Side-chain swaps in a nanobody against a Streptomyces DUF5133 protein

The target is a DUF5133 domain-containing protein from Streptomyces, and the sequence used may be just one domain of it. The site is a mostly helical surface that mixes hydrophobic and charged side chains.

Target sequence: MITPQPQILRALLARYADARIMQFENDTAANRSVLDDIAYTLCVTTGTCGIEEALATADDFLAGQQRAARAPRLSAPDTTPVSPTLAA

Starting nanobody sequence: EVQLVESGGGLVQAGGSLRLFCAASGFTVSDYLMAWLRQAPGKRREWVADIDSDGTIRYADSVKDRFTISRDNAKNTVSLQMNSLKPEDTAIYFCARGYSSFLPRLARYPFFYAYWGQGTQVTVSS

Nothing here is measured in a laboratory: every structure and every outcome comes from a computational model. Residues are numbered sequentially along each chain, not by an antibody scheme.

The starting binder meets the target mainly through CDR3. Its Y99 lies against target L55 and D59, and its S100 and S101 both hydrogen bond to D59. Binder F102 touches target L13, and binder F111 covers target A17, R20 and I21. Binder Y109 rests on target I21 and F24 and hydrogen bonds to E25, while framework residue R44 also reaches target F24.

The first design carries A114G in the binder's CDR3 and is predicted to bind about as well as the start. Neither alanine nor glycine keeps a contact with the target, so the lost methyl group appears to matter little. The swap is not kept.

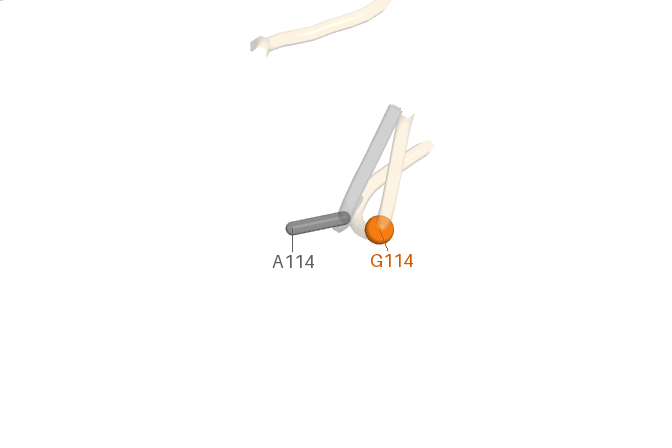
A114G, with the old binder laid onto the new pose and no target residue near enough to draw; close-ups show the old side chain in gray, the new one in orange and any target residues in blue. These views use one predicted model apiece and draw its polar contacts as dashes; the text follows the consensus of the predictions, so the two can differ.

The CDR3 swaps S101F and R105Y, made together, are predicted to stabilize the complex. Binder residue 101 gives up its hydrogen bonds to target D59, sets its new ring among target L13, A58, D59, L62 and L74, and pairs its backbone with that of L74. R105 has no lasting contact, whereas Y105 lies on target S75 and hydrogen bonds to the backbone of A76.

The pose also shifts: binder D52 gains a salt bridge to target R73, and binder F102 gains contact with target A17 and a backbone hydrogen bond to R73. Burying a ring and engaging this target loop plausibly both help, but the shares of the two swaps cannot be separated. This becomes the best design so far.

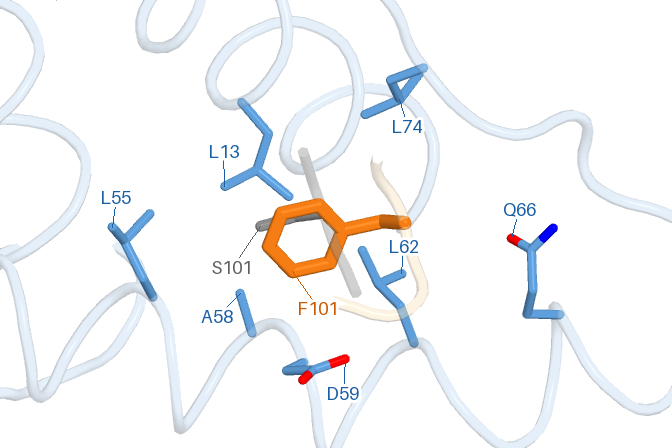
S101F among target L13, A58, D59, L62 and L74, with the old binder laid onto the new pose.

Adding D52G in CDR2 and Y109F in CDR3 gives a poorer predicted binder. Glycine cannot form the salt bridge to target R73. F109 lacks the hydroxyl that bonds to target E25, and it also loses its hold on I21 and F24. The binder moves, F101 parts from target L74, and F102 loses its bond to target R73. Either swap could be responsible, and both are dropped.

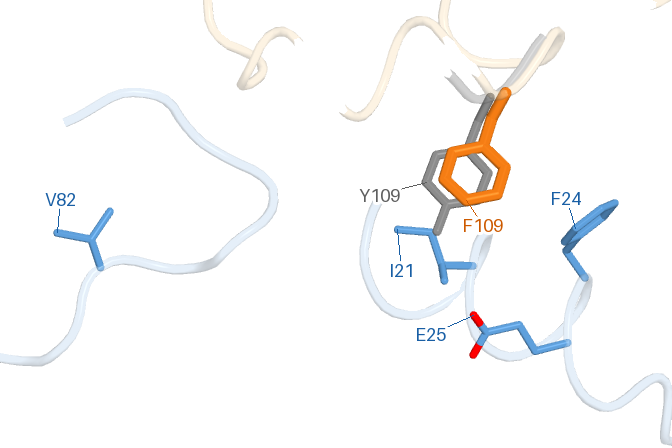
Y109F beside target I21, F24, E25 and V82.

With Y105D in CDR3, the binder is predicted to bind more weakly than the best design so far. The short, charged aspartate replaces none of the tyrosine's contacts with target S75 and A76. Elsewhere, binder D31 and F101 stop resting on target R67 and L74, respectively, and binder F102 loses its bond to target R73. The tyrosine may help hold the target loop at this stage, and it stays.

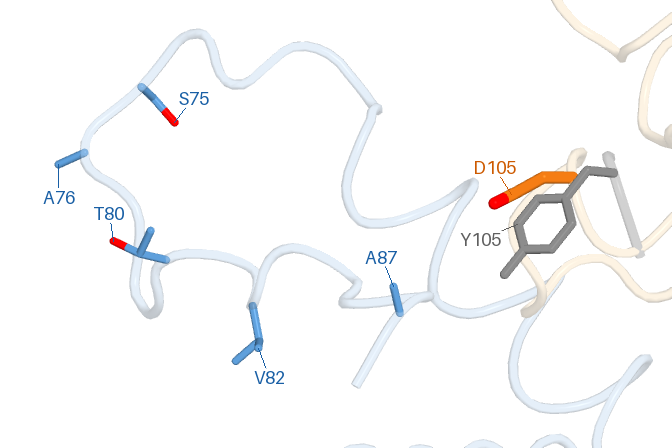
Y105D with target S75, A76, T80, V82 and A87.

The CDR3 swap F101G is predicted to destabilize the complex. The ring's hydrophobic contacts and the backbone pairing with target L74 give way to just a backbone hydrogen bond to target D59. In the altered pose, binder L106 reaches target A17 and I21, but the salt bridge from binder D52 to target R73 is among the contacts lost. This suggests that F101 anchors the pose, and it is retained.

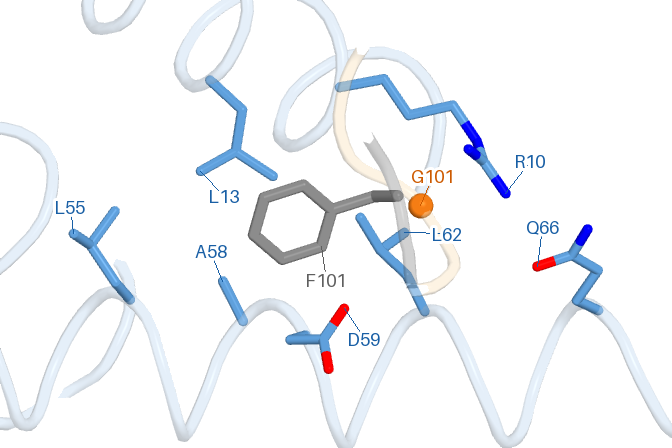
F101G with nearby target residues, including L13, A58, D59 and L62.

A design with F111W in CDR3 is less likely to bind, by the model. F111 sits against target R20 and F24 in the best design so far. The tryptophan variant cannot be placed reliably, so its contacts offer no explanation, and the swap is discarded.

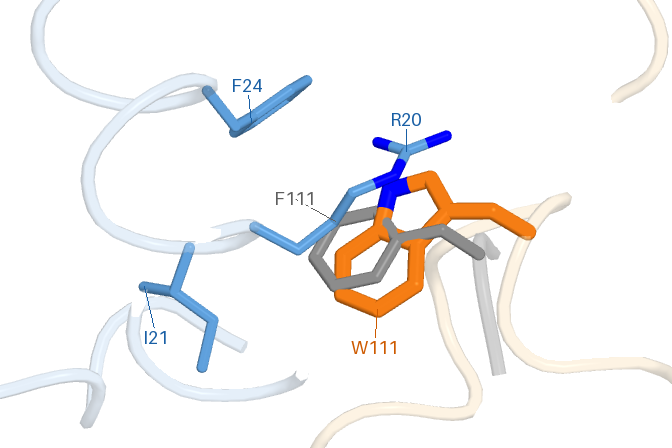
F111W near target R20, I21 and F24.

Making the swap S100F in CDR3 weakens predicted binding. Both residues bond to target D59 through the backbone, but phenylalanine trades the serine's side-chain hydrogen bond to D59 for contact with target L62, A63 and Q66. The pose changes, and the salt bridges from binder D52 to target R73 and from binder R97 to target D59 break. The added hydrophobic contact apparently does not repay these polar losses, so serine stays.

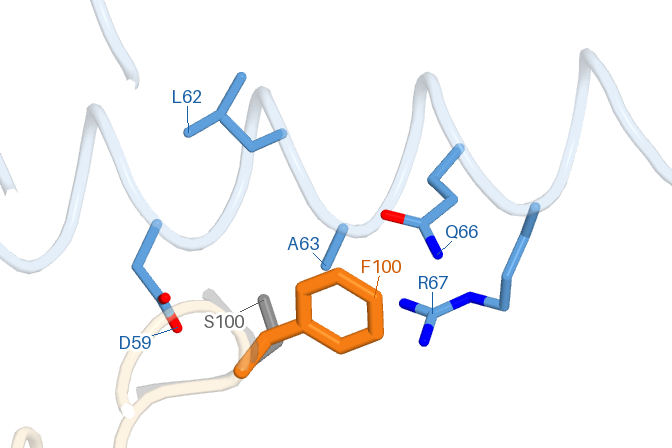
S100F with target D59, L62, A63, Q66 and R67.

With G98L, near the start of CDR3, the binder is predicted to bind much more tightly. The contacts do not explain this: glycine only grazes target D59, and leucine has no persistent target contact. Binder D31 even loses its salt bridge to target R67, and binder F101 no longer rests on target L74. Leucine might restrict or support the CDR3 conformation, but that is conjecture. This is now the best design so far.

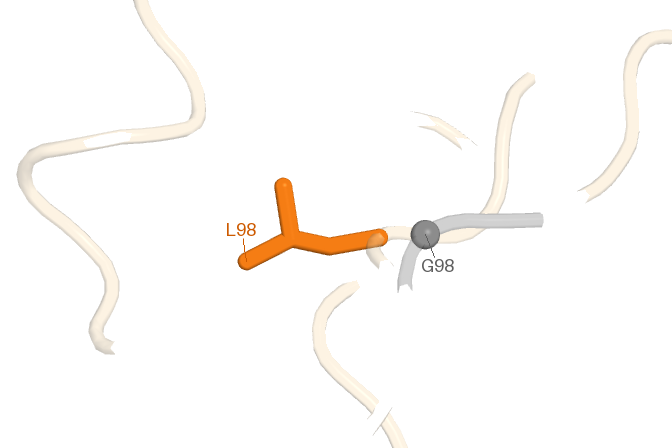
G98L, with no target residue close enough to be drawn.

The next design adds P104E in CDR3 and is a poorer predicted binder. Proline only brushes target R73, whereas glutamate forms a salt bridge with it, so the contacts alone would suggest a gain. Losing proline's backbone constraint may cost more than the charge pair returns. Proline is kept.

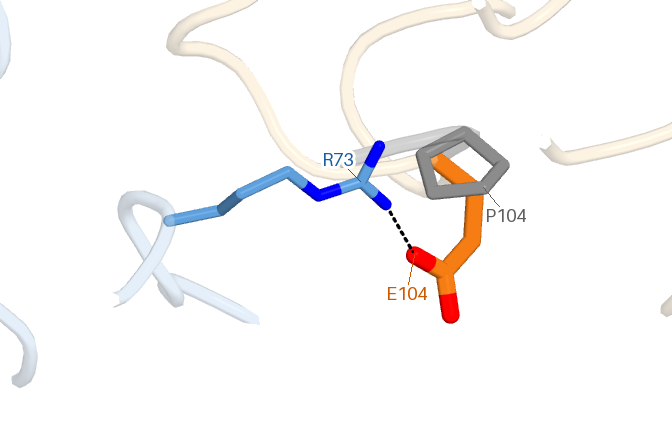
P104E next to target R73.

L103G, at the neighboring binder position, is predicted to stabilize the complex. The leucine's side-chain contacts with target R73, L74 and S75 disappear, but the backbone hydrogen bond with L74 survives. Binder F102 now reaches target L74 and binder L106 reaches target S75, although binder S100 loses a backbone bond to target Q66. Removing the side chain may let the two loops fit together better. The swap joins the best design so far.

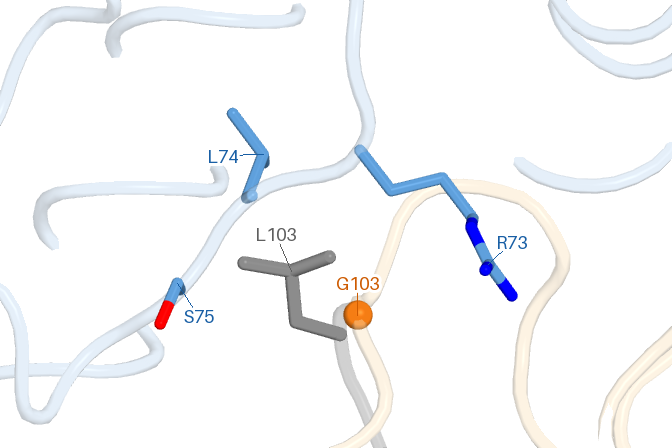
L103G alongside target R73, L74 and S75.

Y32F in CDR1 leaves predicted binding essentially unchanged. The tyrosine makes only marginal contact with target A63 and R67, and phenylalanine makes none that lasts. The hydroxyl seems dispensable at this edge of the interface, and the swap is not carried forward.

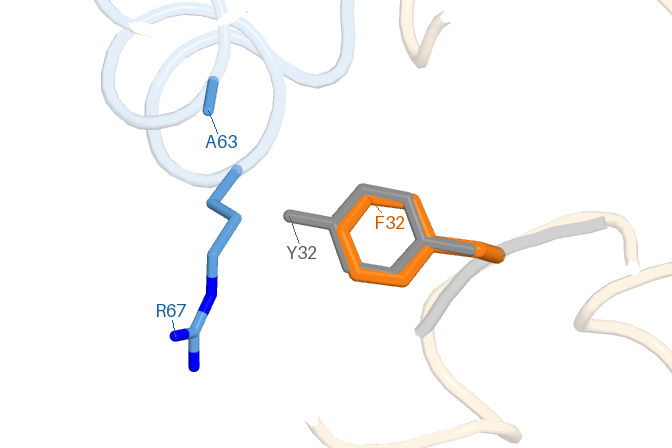
Y32F near target A63 and R67.

A design with G103F in CDR3 is far less likely to bind, by the model. Phenylalanine touches target S75 but loses the backbone hydrogen bond with L74. Binder F102 exchanges target L74 for L13, and binder L106 leaves target S75. Since glycine outperforms both leucine and phenylalanine, a close backbone approach probably matters more here than side-chain contact. Glycine remains.

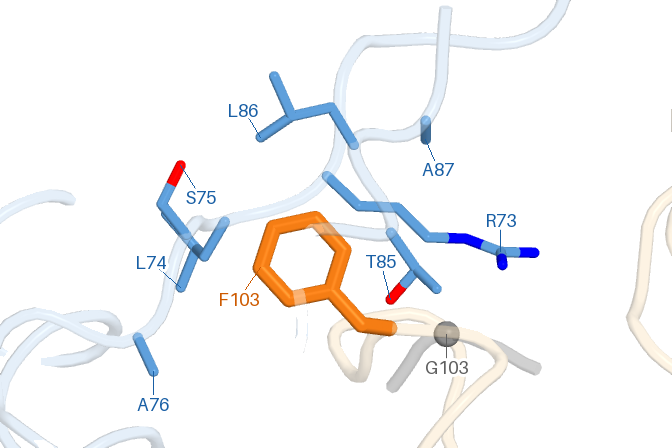
G103F with target R73 to A76 and T85 to A87.

Together, D52W in CDR2 and F112L in CDR3 are predicted to destabilize the complex greatly. Tryptophan forfeits the salt bridge to target R73 and gains no steady partner. F112 covers target A17, R20 and I21, while the smaller leucine only skims A17 and I21. Binder F101, F102 and L106 also lose contacts with target L74 or S75. The loss cannot be assigned to either swap alone, and neither is kept.

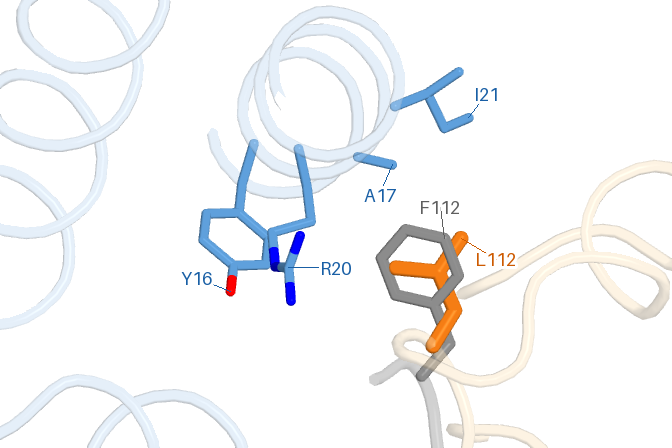
F112L facing target Y16, A17, R20 and I21.

Pairing Y99F with F111W in CDR3 yields a design predicted to bind more weakly. Binder residue 99 still lies on target L55 and D59, and residue 111 on target R20 and F24, so the contacts do not reveal why. The earlier result for F111W alone makes it a plausible contributor, but the effect of Y99F is unresolved. Both are set aside.

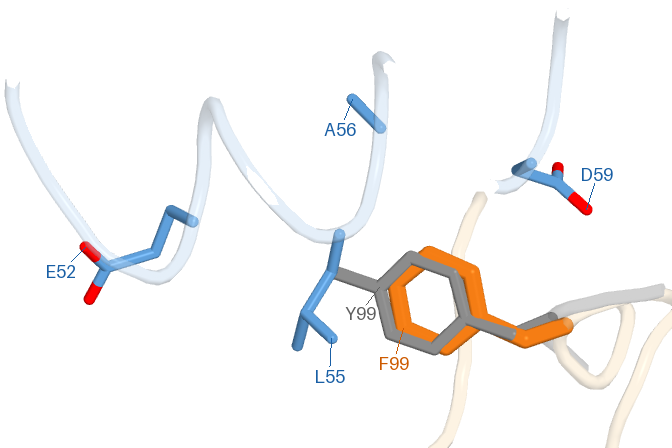
Y99F with target E52, L55, A56 and D59.

L106F in CDR3 is neutral for predicted binding. Leucine touches target S75 and A76, whereas phenylalanine spans A17, I21, L74 and S75, and binder Y105 gains contact with target A76. The position seems to tolerate a larger hydrophobic group without profiting from its wider reach, and leucine stays.

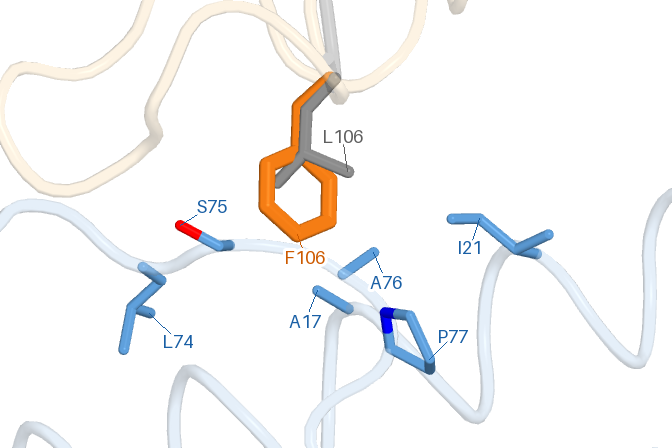
L106F with target A17, I21 and L74 to P77.

D52F in CDR2, made alone, gives a poorer predicted binder than the best design so far. The salt bridge to target R73 is lost, and the ring finds no lasting partner. As the pose shifts, binder F101 and G103 lose their backbone bonds with target L74, and binder F102 moves from L74 to target L13. All three designs that replace D52 fare worse, which suggests that its charge helps position the target loop. Aspartate is retained.

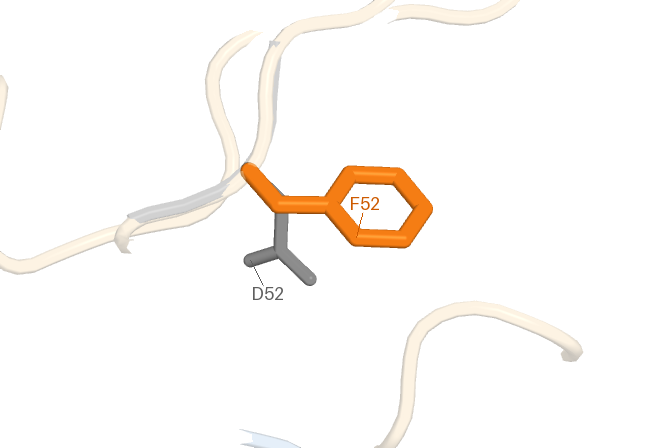
D52F, with the old binder laid onto the new pose and no target residue close enough to be drawn.

The best design overall carries G98L, S101F, L103G and R105Y. It is predicted to bind much more tightly than the start, and its interface is modelled with confidence.

Final nanobody sequence: EVQLVESGGGLVQAGGSLRLFCAASGFTVSDYLMAWLRQAPGKRREWVADIDSDGTIRYADSVKDRFTISRDNAKNTVSLQMNSLKPEDTAIYFCARLYSFFGPYLARYPFFYAYWGQGTQVTVSS

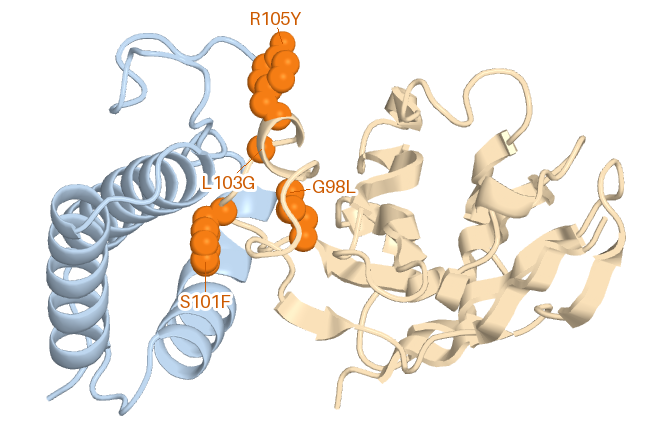
The whole final complex, with the target in pale blue, the binder in pale orange and the side chains that differ from the start as orange spheres.

The predictions favor a binder that covers the target's helices with aromatic rings. Binder F101 lies among target L13, A58 and L62, with Y99 on target L55 and F102 between target A17 and L74. Binder Y109, F111 and F112 share the surface from target A17 to E25. Polar partners complete the interface: a small hydrogen-bonding serine at binder position 100 and arginine at 97 for target D59, and aspartate at binder position 52 for target R73.

Along the target loop, the predictions favor backbone pairing with L74, glycine at binder position 103, proline over glutamate at 104, and either leucine or phenylalanine at 106. They also favor leucine over glycine at 98 and tyrosine over aspartate at 105, although neither holds a steady target contact in the final model. They argue against bulky side chains at binder positions 100 and 103, removing the ring at 101 or the charge at 52, and enlarging F111 to tryptophan.